Editing a minibinder against a viral papain-like peptidase

A tryptophan, with its broad indole ring, stands out among the helices and loops of the binding site considered here. The target is a papain-like cysteine peptidase from a viral metagenome, possibly one domain of a larger protein, and the binder is a helical protein of 67 residues.

Target sequence: MYKIDLCHLGDNCEPGMLIDSILNINRKCLFMLGIYELNNIIKYLYDNNYEKIYDTNHFYIGNDPKLVSHTLYNFKFNHDYIMENKQITNYDFIKNRFDEKIKNFRNMLQSPNKTIFINFTENVDKKKINEILAWQRIHKNNSHLIIFTNNPYSNHYNSPQLSIIHLEHSYQLWWEIEKPKRIHLYKEIYDKFLNCLKENNIDHNFPMSLKETSYGKTYNI

Starting binder: MTETVAEAIERSRRVAADPDPTLEEVGDAFWALAYYRMELNEYGTPDDEEAARDISELIEAFNPYIR

Folding the sequences together gives this model.
Amino acid sequence: MYKIDLCHLGDNCEPGMLIDSILNINRKCLFMLGIYELNNIIKYLYDNNYEKIYDTNHFYIGNDPKLVSHTLYNFKFNHDYIMENKQITNYDFIKNRFDEKIKNFRNMLQSPNKTIFINFTENVDKKKINEILAWQRIHKNNSHLIIFTNNPYSNHYNSPQLSIIHLEHSYQLWWEIEKPKRIHLYKEIYDKFLNCLKENNIDHNFPMSLKETSYGKTYNI
Amino acid sequence: MTETVAEAIERSRRVAADPDPTLEEVGDAFWALAYYRMELNEYGTPDDEEAARDISELIEAFNPYIR
């Protein structure tokens, strides 16, 4: 059992997916497997009515048979709903999944464990940062926000609860990155994640980096 | 995507058993395992439980390249 909880805040799910895989984390996260941009997540969190995420009065179904859009929060559900003749056929299954994710999120906010909030974005925005940090101080003050970005111009400031991590390896869409560069990006993300925790004196029990091993053997102790 | 979860697992086993895999092979295998791990965790059925276990075990074989 890890001492720290992770919570992914979009926009890109790649850091969250990789970190969860490296750490073998199975807890379902609310803002995964969809298009959840941080500015929209902030609106959702401040409205504080989490069950609206599956309120069909806010659904828009266009021509894409795999996409349901949430018009109040501008979320895009591209992995959840199954449709036949523009009718959702698995609504209750997906609603139960969101109920589980909302329960996990509420439990995390009430937990004594520190929460690491993770955002991956191309454009760091000071206004969004101030809004999410203000929300964190009210609802989970025992927390730290990590923002991964490949845009060095967006490095605006650090604070006791904020770290902005510049990624040297370029990315756009994770399936478009060249395969050899992909492994370097993955290692960079995890190495910088662990270093960020160390530099901020965040006590954790995550596996150490093995980058100095000469031949990549599994190390399970 | 044309590769099934079973085909991704089998390919990843071959890469894990290779004493000198390319970085491209390792990265591609790890990406597929991470993707299917996430997808099965969210939407898997009881019929997927063996695949989910196999993926979790195989990811440990690739961790030395990543972590």
């Amino acid at each position: 059992m890890y001492k720290i909880d992770l919570c992914h805040l979009g926009d890109n799910c790649e850091p969250g997916m990789l970190i969860d895989s490296i750490l073998n984390i199975n807890r379902k996260c609310l803002f995964m497997l969809g298009i959840y941009e941080l500015n929209n997540i902030i609106k959702y969190l401040y409205d504080n009515n989490y069950e609206k995420i599956y309120d069909t009065n806010h659904f828009y179904i266009g021509n894409d048979p795999k996409l349901v859009s949430h018009t109040l929060y501008n979320f895009k559900f591209n992995h959840d709903y199954i449709m036949e003749n523009k009718q959702i056929t698995n609504y209750d299954f997906i609603k139960n999944r969101f109920d589980e994710k909302i329960k996990n999120f509420r439990n995390m906010l009430q937990s004594p464990n520190k929460t690491i909030f993770i955002n991956f974005t191309e454009n760091v925005d000071k206004k969004k940062i101030n809004e999410i940090l203000a929300w964190q101080r009210i609802h989970k003050n025992n927390s730290h926000l990590i923002i991964f970005t490949n845009n060095p111009y967006s490095n605006h400031y650090n604070s006791p609860q904020l770290s902005i991590i510049h990624l040297e390896h370029s990315y756009q869409l994770w399936w478009e990155i060249e395969k050899p560069k992909r492994i370097h990006l993955y290692k960079e993300i995890y190495d910088k994640f662990l270093n960020c925790l160390k530099e901020n004196n965040i006590d954790h029990n995550f596996p150490m980096s093995l980058k100095e091993t000469s031949y990549g053997k599994t190390y399970n102790i | 995507m044309t590769e099934t979860v079973a085909e991704a697992i089998e390919r990843s086993r071959r890469v894990a058993a290779d004493p000198d895999p390319t970085l491209e092979e390792v990265g591609d295998a790890f990406w597929a395992l991470a993707y299917y791990r996430m997808e099965l965790n969210e939407y898997g059925t009881p019929d997927d439980e063996e695949a989910a276990r196999d993926i979790s075990e195989l990811i440990e074989a690739f961790n030395p390249y990543i972590r």

All structures and binding outcomes here are computed predictions, with no measured affinities behind them. Each round edits the binder and compares the result with the current lead, which is initially the starting design.

Problem: What happens with N41Q in helix 2 and I66W in helix 3?

Solution: The pair is predicted to be deleterious. Gln41 still hydrogen bonds to the target's Asn26, though no longer to its backbone. Trp66 keeps the target's Ile22 and Tyr186 but loses Ile183, which Ile66 reaches. The larger ring may fit this hydrophobic patch poorly, but neither edit is tested alone.

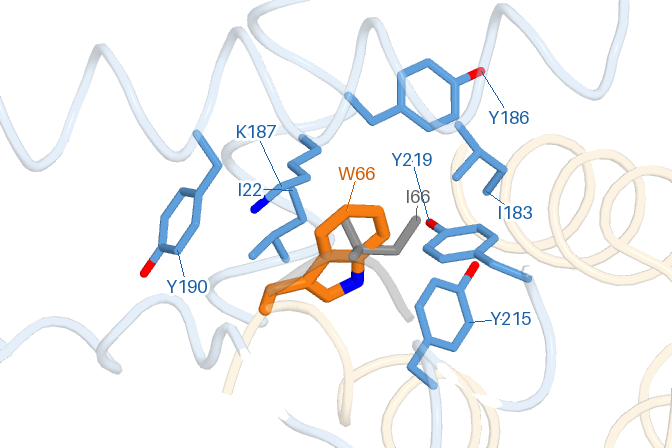
I66W near the target's Ile22, Ile183 and Tyr186, with the old binder overlaid on the new pose, the old side chain gray, the new one orange and target residues blue. Throughout, dashed lines are the polar contacts of just the one model drawn; the text goes by what most predictions agree on, which may be fewer bonds.

Problem: How does the binder fare with Y43V in helix 2 and R67M at its C-terminus?

Solution: It is predicted to bind worse. Val43 still touches the target's Leu33, but gives up the tyrosine's contact with Ile94 and its hydrogen bonds to His79 and Asp80. Met67 packs much as arginine does, although the backbone hydrogen bond to the target's Ser209 disappears. Either edit could be responsible.

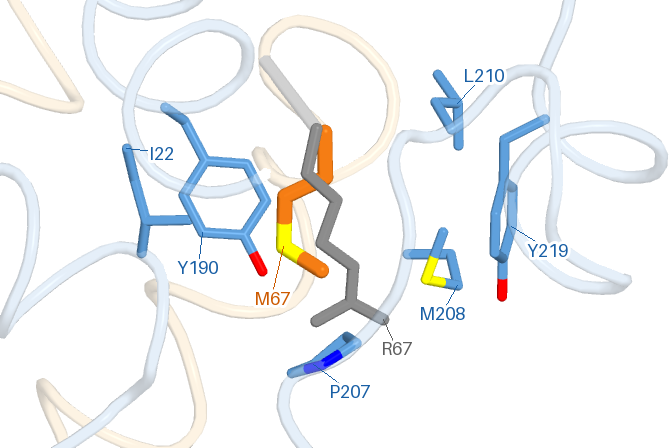
R67M beside the target's Ile22, Tyr190 and Pro207.

Problem: What follows from F30M and A34R in helix 2, together with I66F?

Solution: The set is predicted to be strongly deleterious. No reliable bound arrangement emerges, so only the old contacts offer clues. Phe30 rests against the target's Leu18 and Tyr186, Ala34 against Met17, and Ile66 against Ile22, Ile183 and Tyr186. A long, charged arginine could crowd the space that alanine occupies, but all these edits disturb hydrophobic packing.

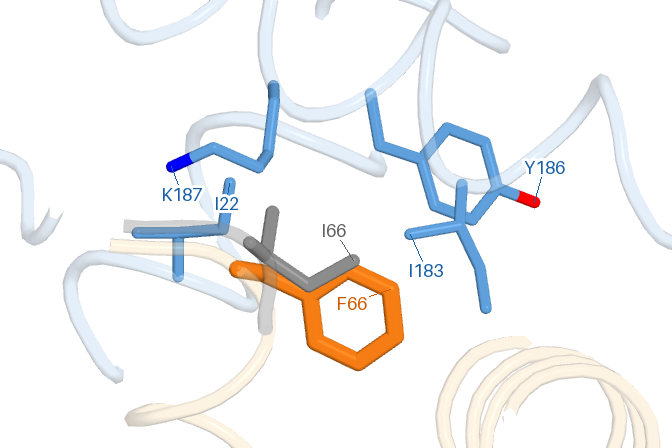
I66F with the target's Ile22, Ile183 and Tyr186.

Problem: What is the effect of Y43I with N63L in helix 3?

Solution: This design is predicted to bind better and becomes the current lead. Ile43 gives up the tyrosine's hydrogen bonds but lies against the target's Leu33, Asp80 and Ile94, the last of which valine misses. Leu63 settles onto the target's Ile22, which Asn63 only grazes, and the binder's Gly27 backbone gains a hydrogen bond to the target's Tyr186. Better hydrophobic packing plausibly explains the gain, with credit belonging to the pair.

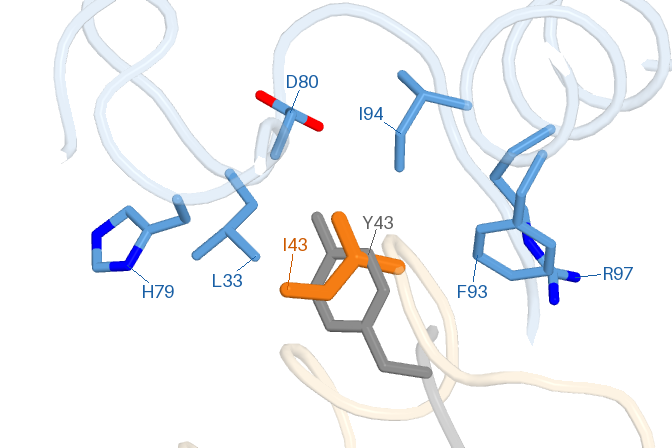
Y43I among the target's Leu33, Asp80 and Ile94.

Problem: What do the aromatic edits N41F and L63Y do?

Solution: Together they are predicted to be neutral, so the current lead stays. Phe41 trades hydrogen bonds to the target's Asn26 and Arg27 for packing along Asn26, Arg27 and Lys28. Tyr63 keeps the target's Ile22, reaches Leu210 and adds hydrogen bonds to the backbone of Ser21 and Asn24. Gains and losses may cancel.

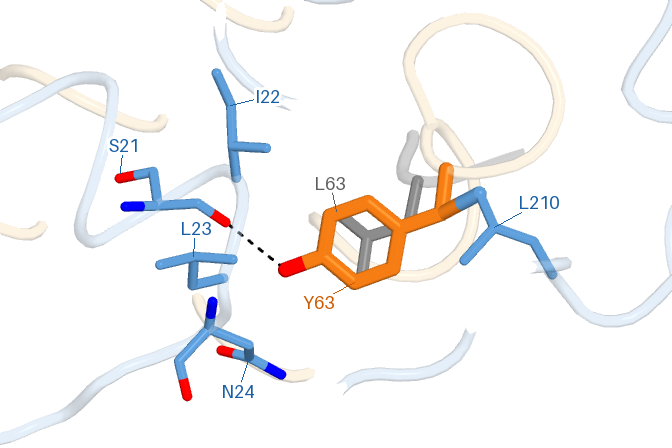
L63Y near the target's Ser21, Ile22, Asn24 and Leu210.

Problem: How do R13Q in helix 1 and A34S and E42D in helix 2 affect the design?

Solution: They are predicted to be beneficial, and all carry forward into the current lead. Ser34 keeps alanine's contact with the target's Met17 and adds a hydrogen bond to Ser21, a natural fit for a small hydroxyl side chain. The shorter Asp42 still touches the target's Leu33 and Lys101 but loses the Lys101 salt bridge and the hydrogen bond to Cys29. Meanwhile, the binder's Glu49 gains a salt bridge with the target's Arg97. Position 13 makes no lasting contact either way. The new polar pairings may explain the gain, though no edit is isolated.

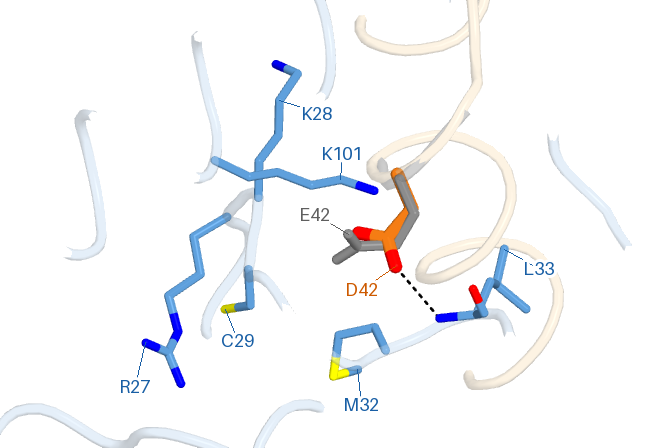
E42D beside the target's Cys29, Leu33 and Lys101.

Problem: What comes of R37N and D42F in helix 2 with I59H in helix 3?

Solution: Predicted binding is far worse. The variant cannot be placed on the target with confidence. In the current lead, Arg37 hydrogen bonds to the target's Ser21, Asn24 and the backbone of Asp20 and Ile25, a network that asparagine is probably too short to span. Phe42 also removes a negative charge beside the target's Lys101, whereas Ile59 has little contact to lose.

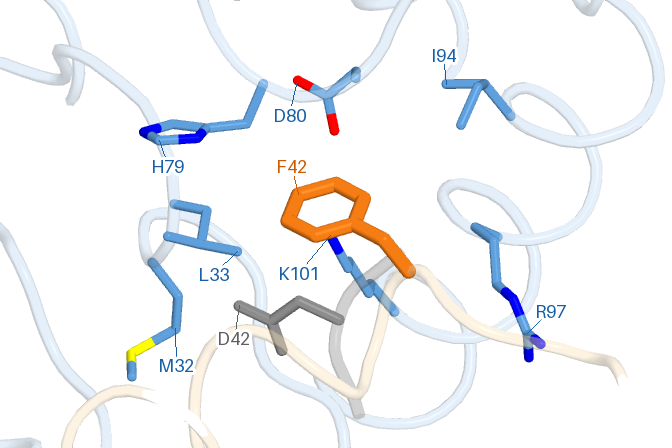
D42F overlaid on the earlier design's pose, near the target's Leu33 and Lys101.

Problem: What is the result of W31Y in helix 2 and S56D in helix 3?

Solution: The combination is predicted to be strongly deleterious. Tyr31 preserves the tryptophan's contacts with the target's Glu14, Met17 and Tyr186 but loses Trp174. Asp56 lacks the backbone hydrogen bond that Ser56 makes to the target's Asn24, and the binder's Arg37 loses its bonds to the target's Asp20, Asn24 and Ile25. A new negative charge might divert that arginine, though this round alone cannot separate the edits.

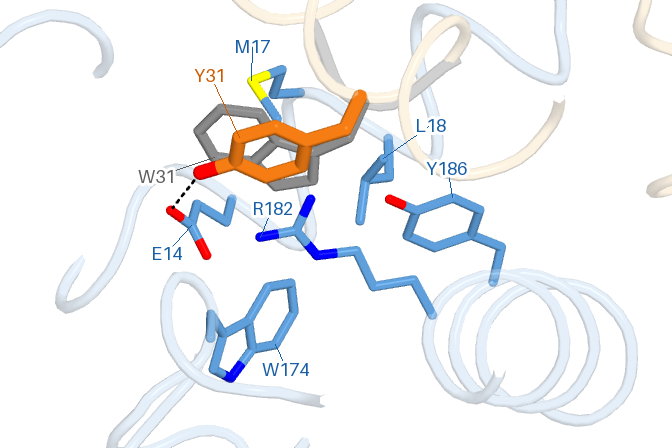
W31Y among the target's Glu14, Met17, Trp174 and Tyr186.

Problem: How does the design respond to L23I in helix 2, G44E in the following loop and Y65W in helix 3?

Solution: It is predicted to bind much worse. Ile23 retains leucine's contact with the target's Ile183, and position 65 stays peripheral. Glu44 touches the target's Phe93 but loses glycine's backbone hydrogen bond to Arg97. Farther away, the binder's Asp28 loses its salt bridge with the target's Lys179. The loop may need glycine's freedom to bend.

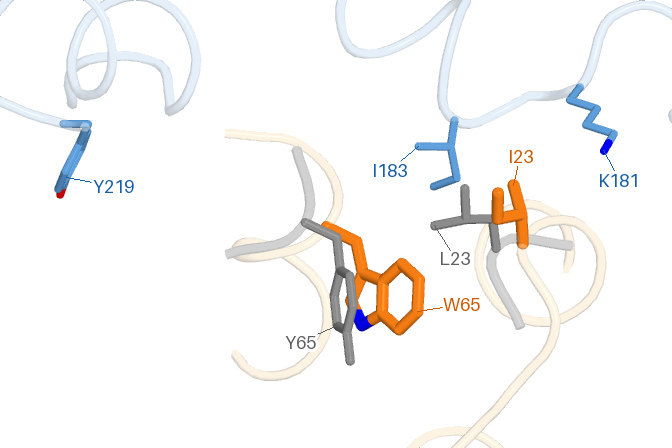
Y65W and L23I near the target's Lys181, Ile183 and Tyr219.

Problem: What about Y35N in helix 2, combined with D42S and S56K?

Solution: These edits are predicted to be deleterious. Asn35 keeps the target's Met17 but no longer reaches Leu33 as tyrosine does. Ser42 hydrogen bonds to the target's Lys101, and Lys56 keeps the backbone bond to Asn24 while also bonding to that residue's backbone. The added polar contacts may not offset the lost aromatic packing and negative charge.

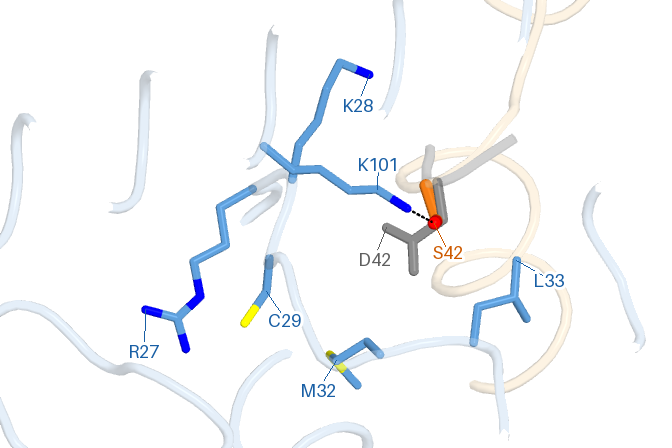
D42S beside the target's Leu33 and Lys101.

Problem: What happens when W31Y is paired with E39I in helix 2?

Solution: The predicted effect is neutral, and neither edit is kept. Tyr31 holds the target's Glu14, Met17 and Trp174 but loses Tyr186, while Ile39 touches His79 in place of the glutamate's contact with Leu33. Tyrosine appears tolerable here, which shifts suspicion for the earlier large drop toward S56D.

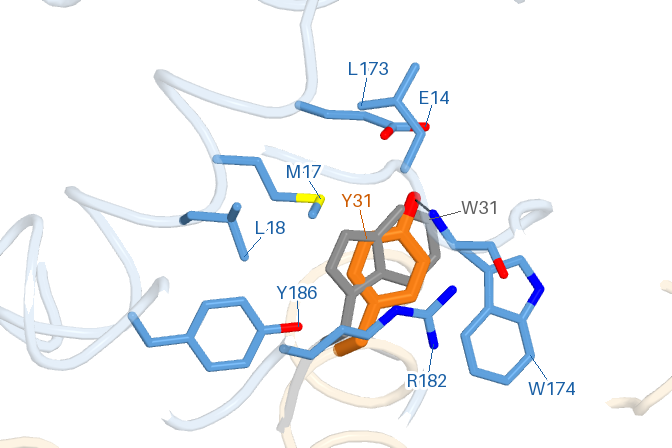
W31Y with the target's Glu14, Met17, Trp174 and Tyr186.

Problem: How do L23V and V26P in helix 2 fare alongside E60G in helix 3?

Solution: Worse binding is predicted. Val23 contacts the target's Pro180 instead of Ile183, position 26 still only brushes Ile183, and Gly60 loses the glutamate's hydrogen bond to Asn24. The binder's Gly27 also loses its bond to the target's Tyr186. Proline and glycine tend to destabilize helices, which may add to the cost.

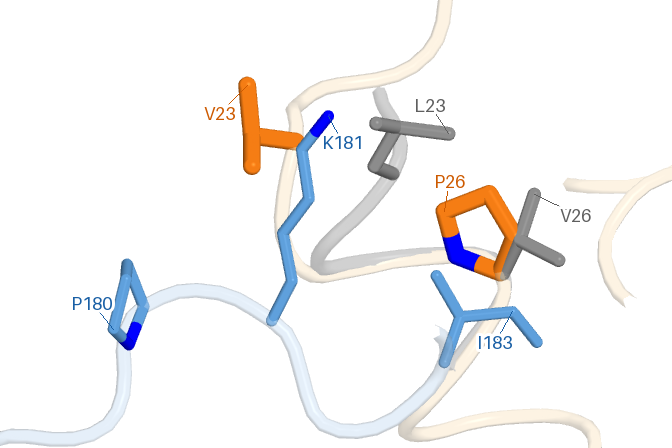
L23V and V26P near the target's Pro180 and Ile183.

Problem: What does W31Y do with T22S, in the loop before helix 2?

Solution: Predicted binding is about the same, so the current lead stands. Neither residue at position 22 contacts the target consistently. Tyr31 loses the target's Trp174 and Tyr186 but keeps Met17 and the hydrogen bond to Glu14. An aromatic ring with a hydrogen bond donor seems sufficient here.

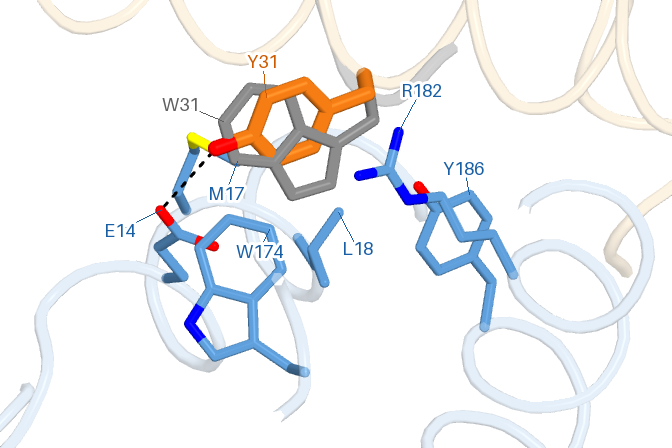
W31Y near the target's Glu14, Met17 and Trp174.

Problem: What is the outcome of E24I and E39G in helix 2, with L63I?

Solution: The edits are predicted to be deleterious. Ile24 keeps the target's Pro180 but loses Lys179, whose positive charge suits glutamate. Gly39 all but abandons the target's Leu33 and may loosen the helix. Ile63 packs against the target's Ile22 as leucine does, so the contacts point more toward the removed glutamates.

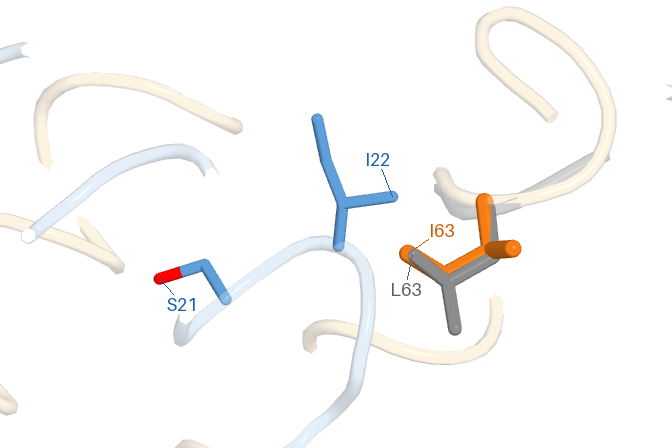
L63I beside the target's Ser21 and Ile22.

Problem: What follows from S34N and R37K, together with E49F in helix 3?

Solution: This variant is predicted to bind far worse. Asn34 still bonds to the target's Ser21 but leaves Met17. Lys37 hydrogen bonds only to the target's Asn26, suggesting that an amine cannot reproduce the network of arginine's guanidinium group. Phe49 replaces salt bridges to the target's Lys28 and Arg97 with packing. Each loss could contribute.

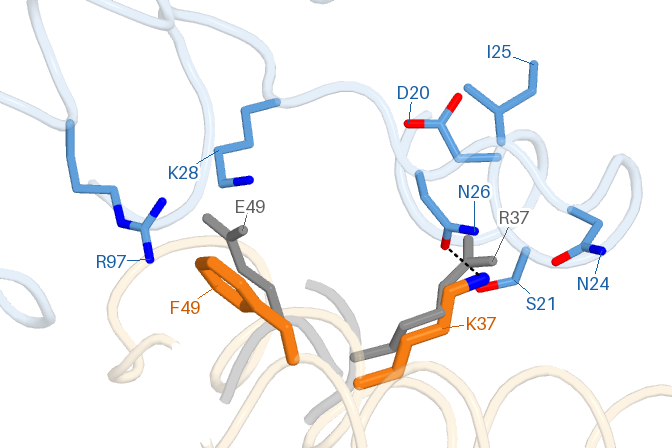
R37K and E49F near the target's Asp20, Asn24, Asn26, Lys28 and Arg97.

Problem: How does the binder fare with L23E and G44L?

Solution: The pair is predicted to be strongly deleterious. Glu23 still touches the target's Ile183 but sets a charge against that nonpolar side chain. Leu44 loses glycine's backbone bond to the target's Arg97, and the binder's Glu49 loses its salt bridge with the target's Lys28. Both replacements of Gly44 accompany large drops, though each comes with an edit at position 23.

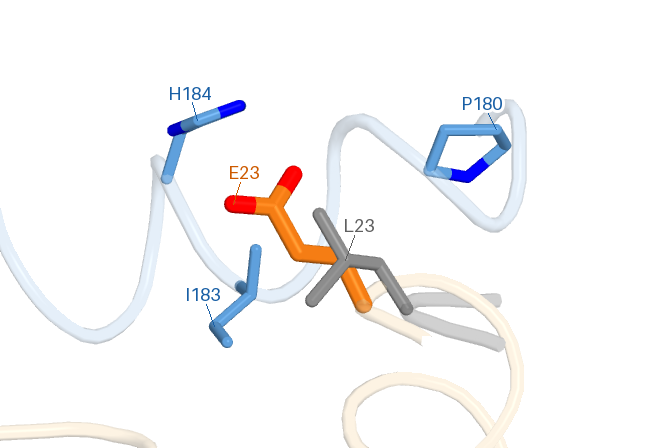
L23E near the target's Pro180, Ile183 and His184.

The best design overall carries R13Q, A34S, E42D, Y43I and N63L. It is predicted to bind far better than the starting design, with a confidently modelled interface.

Final binder: MTETVAEAIERSQRVAADPDPTLEEVGDAFWALSYYRMELNDIGTPDDEEAARDISELIEAFLPYIR

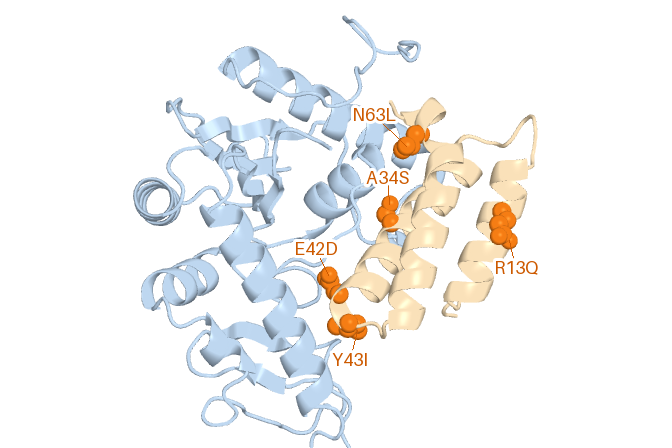
The whole final complex, with the target pale blue, the binder pale orange and side chains that differ from the start as orange spheres.

The predictions favor hydrophobic cover for the target's Met17, Leu18, Ile22, Leu33, Ile183 and Tyr186. The binder supplies it mainly from helix 2, with Leu23, Phe30, tryptophan or tyrosine at 31, Tyr35, Met38 and Ile43, supported by Leu63 and Ile66 in helix 3. Among polar residues, they favor a small serine at binder position 34 beside the target's Ser21, and arginine at 37 for the target's stretch from Asp20 to Asn26. The binder's acidic Glu24, Asp28, Asp42 and Glu49 suit the target's Lys179, Arg182, Lys101, Lys28 and Arg97.

Since edits come in groups, the cautions are inferences. The predictions argue against replacing the binder's Leu23, Arg37 or Gly44, placing larger side chains at 34 or aromatic rings at 66, putting aspartate at 56, and introducing proline or glycine within its helices.